# Reshaping a nanobody against a response regulator

The target is a response regulator from Methanoregulaceae, or possibly one domain of it. Its binding site is a largely helical surface rich in phenylalanines, bordered by more polar loop and strand residues.

Target sequence: MALILIVEDNETIADSLSFFVKNFARYNTLVANSAEVAYDTLRKGVIPDLIILDIRLPGMDGIDFLSKIHRDTRLKKIKVIIHSSLPVDKVREDLEKRNIFIHHILEKPSSPGDLIATIQEALKENRKE

Starting nanobody, 113 residues: QVQLVESGGGLVQPGRSLRLSCAASGYISSNNAMAWYRQAPGKQRELVASIYLKDRTAYADSVKGRFTISRDNGKNTVYLQMNSLKPEDTAVYYCNVEFQDYWGQGTQVTVSS

The two are predicted to dock like this:
């Protein structure tokens, strides 16, 4: 069963996402309420199949987090869904400035159906490993 | 932003039942996931029950078998039937559309002998 790391500083949104993914999509989840906690979790050897990442985070922001995992050979292959309050085009523009490409971007608030479909699509890509 | 109105709370004795209602205004969708939360004095708000689509439901372990979430078909109205109430169920109960962080006034449930 796949493991999904949810990186979201709003505890209510994080708990709602975790509850939904566990109970309706039937994946394992972990929650990190900051990018720093998420990165520390990864460095300690907890490697998820997928990260659902809020770009707008206090402290280390989501783009800084992505840059850090891209530089780490163990972590750069982890699939990422961006879950952002910014418009998709703005997110892609900001990522391009950092030479980062993320295929899956969901604008907040996402529909539950779109979230499930996007998770399933991203995890299909993991099976090629 | 959806305006949410909770109702049906009250003071009841342990072992009794209450039914809460949640009416959302300004937005109607059968595809939303709706949830009930509660916040007891001195504790963080916690998710209690969720309903997705017409009839897919999930519950926190503390309420499984006692609480039932339901939805008026295709309507903005969600219910929480609370049976076998215990003093630890005392809280303000809120409804919400999942993945959102905006809240109504809630409805107080007090379970006391």
């Amino acid at each position: 069963m796949a493991l999904i790391l949810i990186v979201e500083d709003n505890e209510t949104i994080a708990d709602s996402l975790s509850f939904f993914v566990k109970n309706f999509a039937r994946y394992n989840t972990l929650v990190a309420n900051s990018a720093e906690v998420a990165y520390d979790t990864l460095r300690k050897g907890v490697i998820p199949d997928l990260i659902i990442l809020d770009i707008r985070l206090p402290g280390m922001d989501g783009i800084d987090f992505l840059s850090k995992i891209h530089r780490d050979t163990r972590l750069k292959k982890i699939k990422v869904i961006i879950h952002s309050s910014l418009p998709v085009d703005k997110v892609r523009e900001d990522l391009e400035k950092r030479n980062i490409f993320i295929h899956h971007i969901l604008e907040k608030p996402s529909s539950p159906g779109d979230l499930i479909a996007t998770i399933q699509e991203a995890l299909k890509e993991n099976r090629k490993e | 932003q959806v305006q949410l109105v909770e109702s049906g709370g009250g003071l009841v004795q342990p072992g009794r039942s209450l039914r809460l209602s949640c009416a959302a205004s300004g937005y109607i969708s059968s595809n939303n996931a709706m949830a009930w939360y509660r916040q007891a004095p001195g504790k963080q708000r916690e998710l209690v029950a969720s309903i997705y689509l017409k009839d897919r439901t999930a519950y926190a372990d503390s309420v499984k078998g006692r609480f039932t979430i339901s939805r008026d078909n295709g309507k903005n109205t969600v219910y929480l039937q609370m049976n076998s109430l215990k003093p630890e169920d005392t809280a303000v109960y809120y409804c919400n559309v999942e993945f959102q962080d905006y809240w109504g006034q809630g409805t107080q449930v007090t379970v006391s002998s």

All structures and effects on binding described here come from computation, and none is measured. Numbering runs sequentially along each chain, not by an antibody scheme.

At the start, the binder's CDR2 loop lies against target F19, F20 and F24, while F99 in CDR3 nestles among target S16, L17, F20, P112 and L115. Each variant changes the best binder so far, the incumbent, and is compared with it.

## 1. Positions 31 and 56

Q: With N to E at position 31 and R to P at position 56, is predicted binding tightened or loosened?

A: Greatly loosened, by the look of it. No reliable complex emerges. In the incumbent, N31 in CDR1 grazes target P112, and R56 in CDR2 hydrogen-bonds to the backbone of target F24. Proline cannot donate that bond, but either change could be responsible.

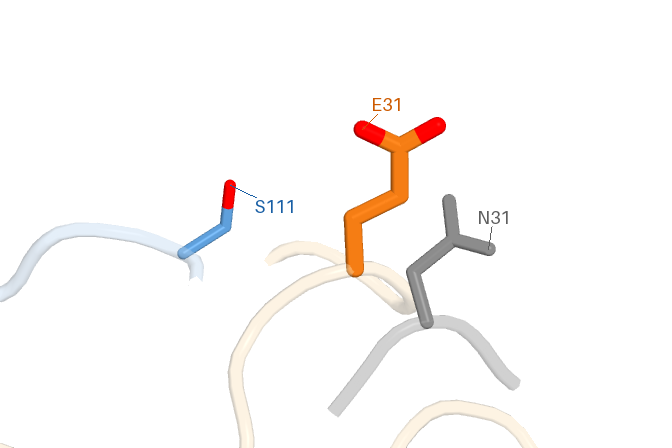
N to E at position 31 near target S111, with the old side chain gray, the new one orange and the target blue. These views use one predicted model apiece and draw its polar contacts as dashes; the text counts only contacts that most of the models share.

## 2. Position 52

Q: If Y to I at position 52 goes into the binder, is the modelled complex more or less stable?

A: Far less stable. Y52 in CDR2 spans target F20, F24, P112 and I116. The smaller isoleucine yields no dependable pose, perhaps because it covers less of this hydrophobic patch.

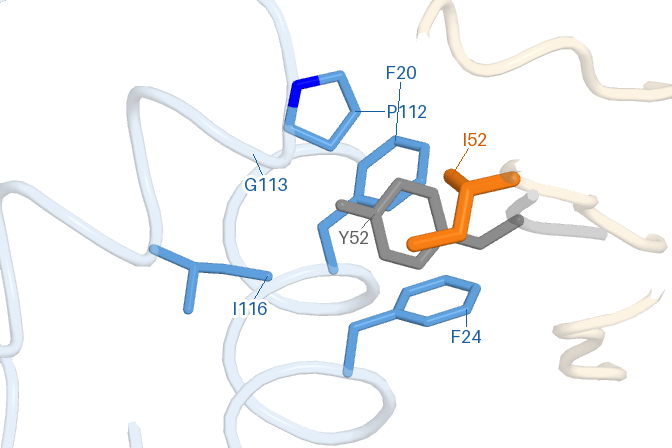
Y to I at position 52, with target F20, F24, P112 and I116.

## 3. Position 31

Q: Does N to D at position 31 strengthen predicted binding?

A: Yes, and this variant becomes the incumbent. Where N31 only brushes target P112, D31 accepts a hydrogen bond from the backbone of target G113. A carboxylate plausibly suits the exposed amides at the start of this helix.

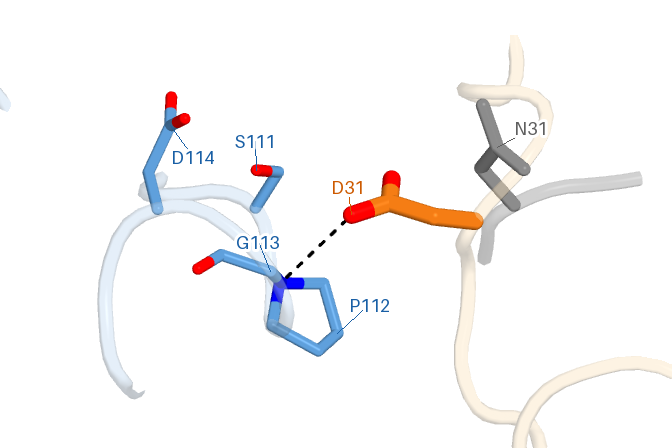
N to D at position 31, with target S111, P112, G113 and D114.

## 4. Position 56

Q: Is the variant with R to K at position 56 expected to bind less or more avidly than the incumbent?

A: About equally avidly, so R56 stays. Lysine still rests against target F24 but drops the backbone hydrogen bond, and binder Q44 loses its bond to target E11. Neither bond seems decisive here.

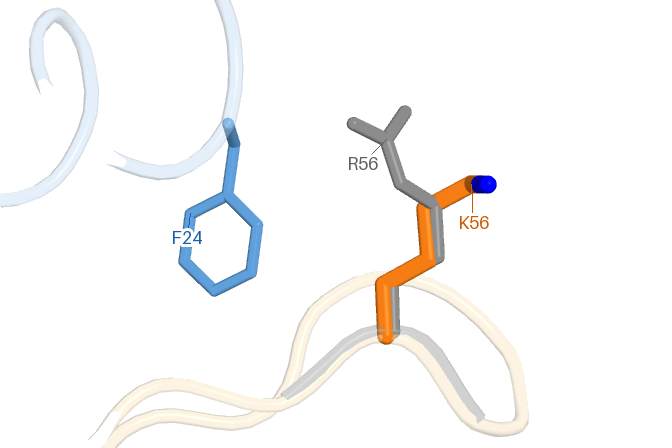
R to K at position 56, beside target F24.

## 5. Position 30

Q: Is S to D at position 30 predicted to be affinity-enhancing, affinity-reducing or affinity-neutral?

A: Roughly affinity-neutral, and S30 remains. Neither side chain at this CDR1 position holds a lasting contact with the target. Binder D31 loses its bond to target G113 at little apparent cost.

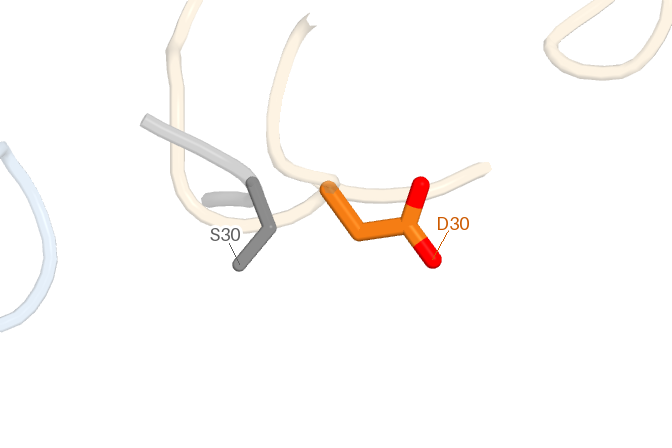
S to D at position 30, with no target residue near enough to draw.

## 6. Position 52

Q: With Y to I at position 52, now alongside binder D31, is modelled binding tightened or loosened?

A: Much loosened, it appears. I52 reaches target F20, F24 and P112 but misses I116. The disturbance seems to spread: binder D31, A33 and F99 lose contacts with target G113, F20 and P112, respectively.

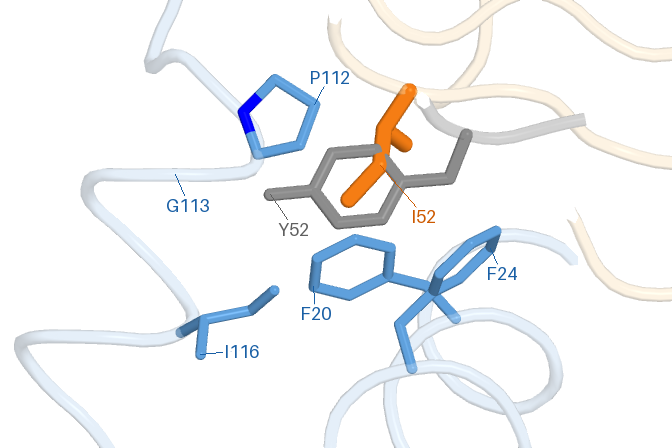
Y to I at position 52, among target F20, F24, P112, G113 and I116.

## 7. Positions 52 and 98

Q: If Y to I at position 52 and E to M at position 98 go in together, is the predicted complex more or less stable?

A: More stable, and both changes carry forward. In CDR3, M98 packs against target S16 where E98 makes a hydrogen bond. I52 still misses target I116. Binder Y37, in the framework, gains contact with target T12 and a bond to S16, and binder A33 shifts from target F20 to P112. Binder D31 and F99 lose their bonds to target G113 and S16.

Comparison with variant 6 shows that methionine more than offsets the cost of isoleucine, perhaps by letting the interface settle differently. Its effect alongside Y52 is untested.

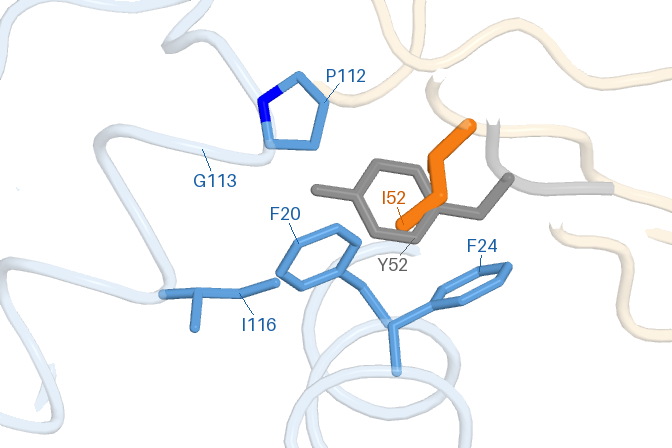
Y to I at position 52, facing target F20, F24, P112 and I116.

## 8. Position 50

Q: Does S to F at position 50 strengthen binding to the target?

A: No, predicted binding gets much weaker. S50 in CDR2 already touches target F19 and F24. Phenylalanine adds F20, but binder L47 loses target S16 and binder R56 loses its bond to target F24. The ring probably wedges the surfaces apart.

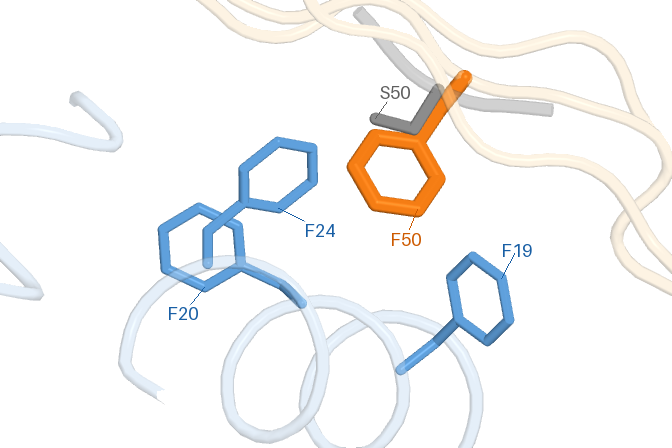
S to F at position 50, with target F19, F20 and F24.

## 9. Position 52

Q: Is the variant with I to S at position 52 predicted to bind less or more avidly than the incumbent?

A: Far less avidly. No convincing bound arrangement appears. Small, polar serine presumably cannot replace isoleucine's hydrophobic contact with target F20, F24 and P112.

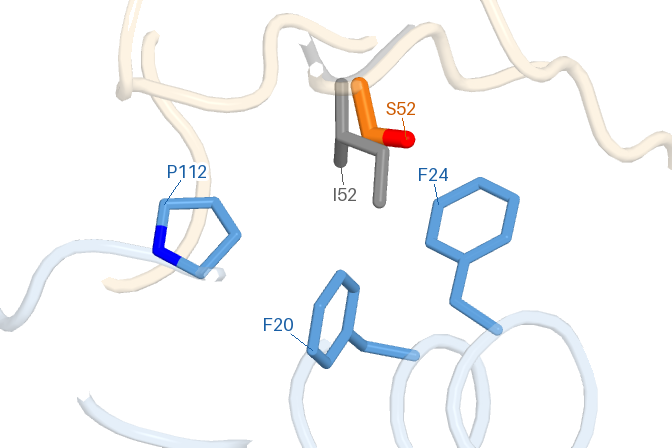
I to S at position 52, with target F20, F24 and P112.

## 10. Positions 99 and 101

Q: Are F to Y at position 99 and D to V at position 101 together affinity-enhancing, affinity-reducing or affinity-neutral?

A: Strongly affinity-reducing, in the prediction. Y99 keeps target L17 and H83 and gains P109, but leaves S16, F20 and L115. V101, also in CDR3, gives up aspartate's hydrogen bond to target N10 and only skims N10 and I13. Binder R56 loses its bond to target F24 too. The added hydroxyl may fit the hydrophobic pocket poorly, though neither change is tested alone.

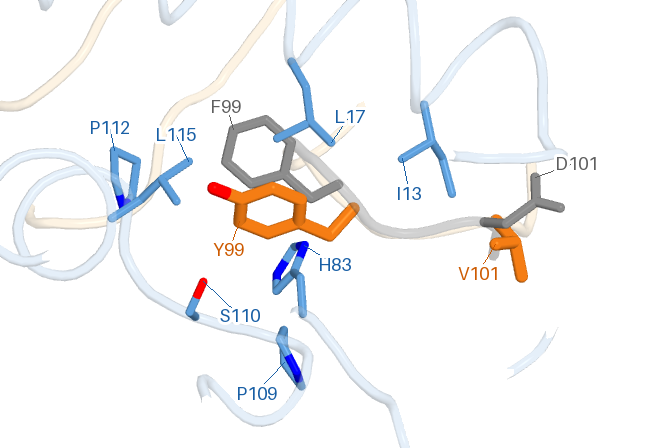
F to Y at position 99 and D to V at position 101, with target I13, L17, H83, P109 and L115.

## 11. Position 31

Q: With D to N at position 31, is computed binding tightened or loosened?

A: Loosened, seemingly. Both residues merely graze target S111 and P112, so the contacts do not explain it. Aspartate's charge may help near the helix start even without a steady hydrogen bond.

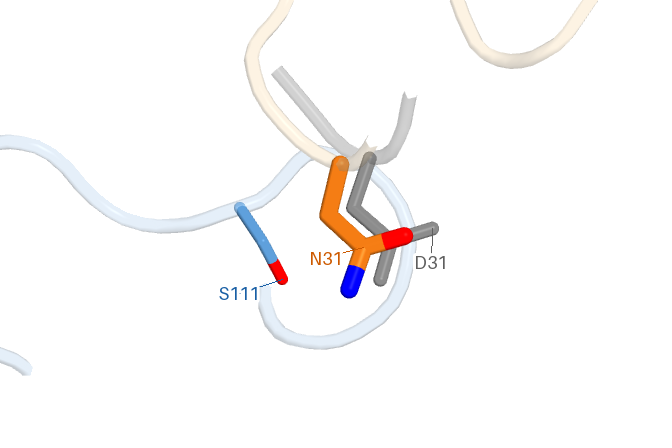
D to N at position 31, beside target S111.

## 12. Position 31

Q: If D to G at position 31 goes in, is the modelled complex more or less stable?

A: Less stable. The faint contacts with target S111 and P112 persist. Lost charge or a more flexible CDR1 could account for the decline.

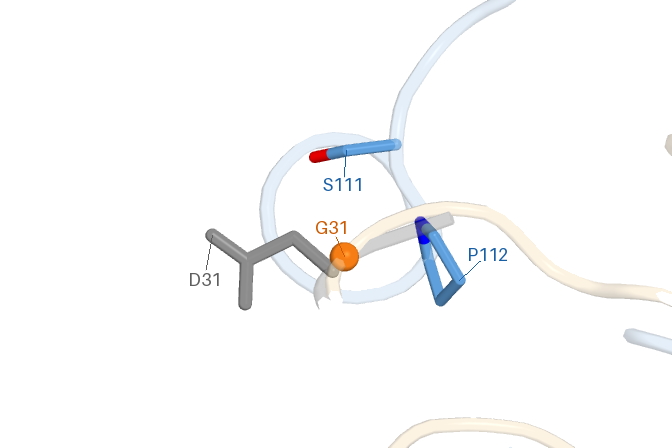
D to G at position 31, with target S111 and P112.

## 13. Position 101

Q: Does D to Y at position 101 strengthen binding to the target?

A: Yes, it strengthens predicted binding, and Y101 joins the incumbent. Tyrosine gives up the hydrogen bond to target N10 but stays against N10 and I13, adding both packing and a hydrogen bond with K108. Its long ring and polar tip seem suited to this mixed surface.

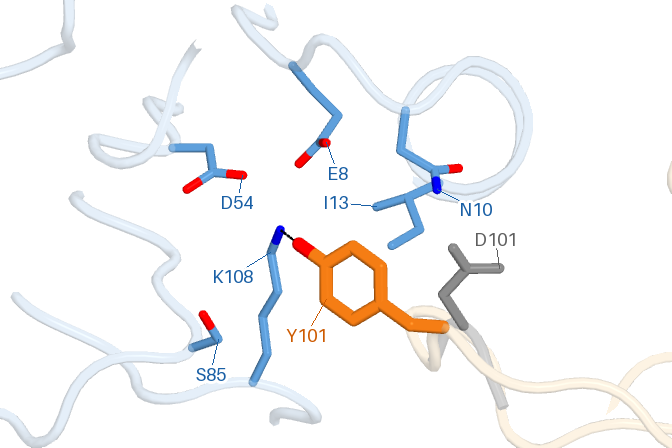
D to Y at position 101, with target N10, I13, D54 and K108.

## 14. Position 31

Q: With binder Y101 in place, is the variant with D to G at position 31 expected to bind less or more avidly?

A: Less avidly. The light contacts with target S111 and P112 are unchanged, and binder Y101 even gains a bond to target D54. Again, the contacts leave the loss unexplained.

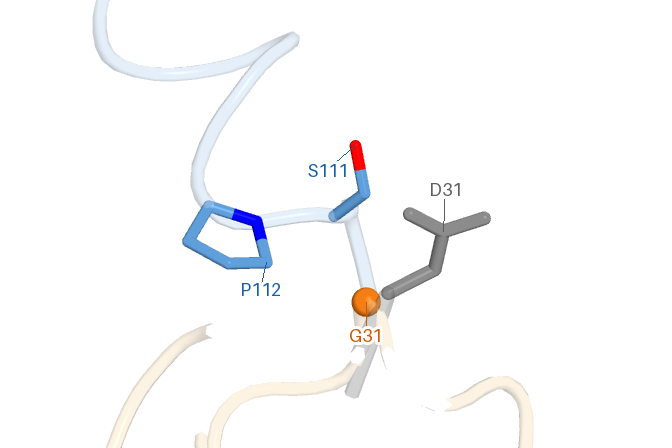
D to G at position 31, near target S111 and P112.

## 15. Positions 56 and 58

Q: Are R to W at position 56 and A to Y at position 58 jointly affinity-enhancing, affinity-reducing or affinity-neutral?

A: Sharply affinity-reducing, as computed. The binder finds no well-defined placement. In the incumbent's CDR2, R56 bonds to target F24 and A58 fits against target F19, N23 and F24. Either large ring, or both, may crowd this patch.

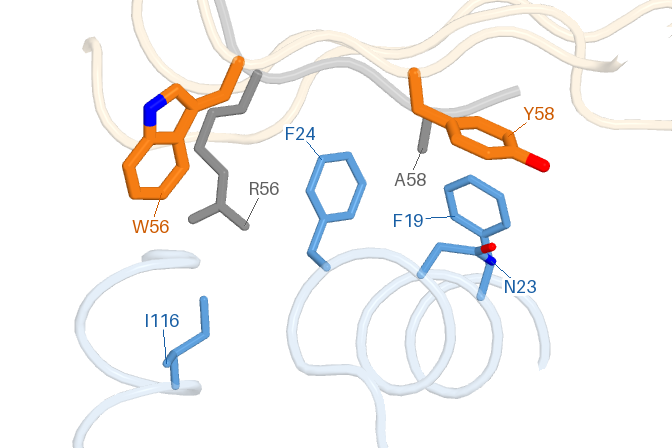
R to W at position 56 and A to Y at position 58, with target F19, N23, F24 and I116.

## 16. Position 98

Q: With M to N at position 98, is predicted binding tightened or loosened?

A: Greatly loosened, by the look of it. M98 lies against target S16, whereas asparagine gives no trustworthy complex. Glutamate also fares badly alongside binder I52, suggesting that this design needs a nonpolar side chain here.

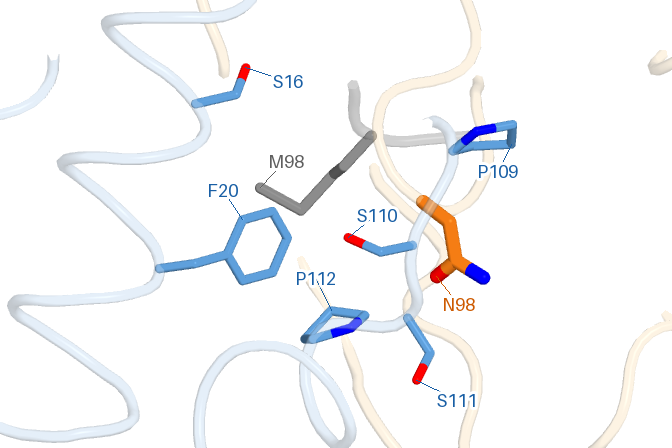
M to N at position 98, with target S16, F20, P109 and P112.

## 17. Position 59

Q: If Y to A at position 59 goes in, is the modelled complex more or less stable?

A: About equally stable, so Y59 stays. Either side chain at this CDR2 position only brushes target F19, so the ring apparently adds little to the interface.

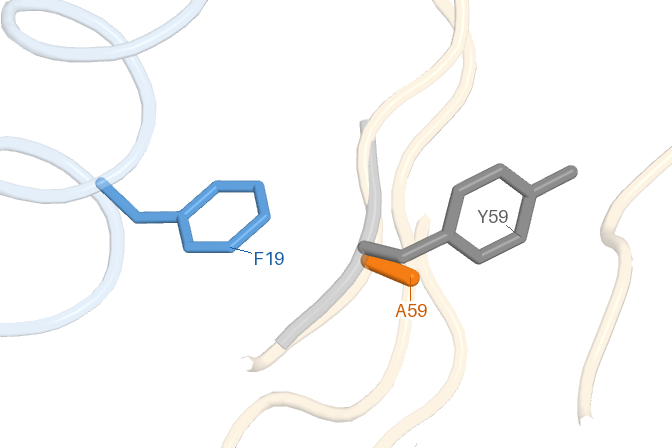
Y to A at position 59, beside target F19.

## What this target wants

The best design is variant 13, predicted to bind far better than the start, with a confidently modelled interface. It carries N to D at position 31, Y to I at position 52, E to M at position 98 and D to Y at position 101.

Final sequence: QVQLVESGGGLVQPGRSLRLSCAASGYISSDNAMAWYRQAPGKQRELVASIILKDRTAYADSVKGRFTISRDNGKNTVYLQMNSLKPEDTAVYYCNVMFQYYWGQGTQVTVSS

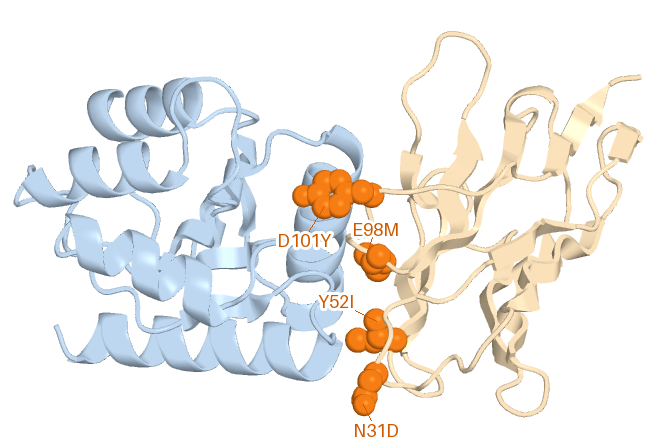
The final complex, with the target pale blue, the binder pale orange and the changed side chains as orange spheres.

The predictions favor a hydrophobic center, with binder F99 against target L17, F20 and L115, and binder I52 against target F20, F24 and P112, provided M98 accompanies it. At the edges, they favor tyrosine at position 101 reaching target K108 and aspartate at position 31 near target P112. Small residues at positions 50 and 58 appear to suit target F19 and F24, while arginine or lysine serves at position 56. Framework residues Y37, Q44, L47 and W103 line the target helix from E11 to F19.

The predictions disfavor phenylalanine at position 50, serine at 52, asparagine at 98, and asparagine or glycine at 31. They also disfavor the binder pairs E31 with P56, Y99 with V101, and W56 with Y58, although the share of each partner is unknown.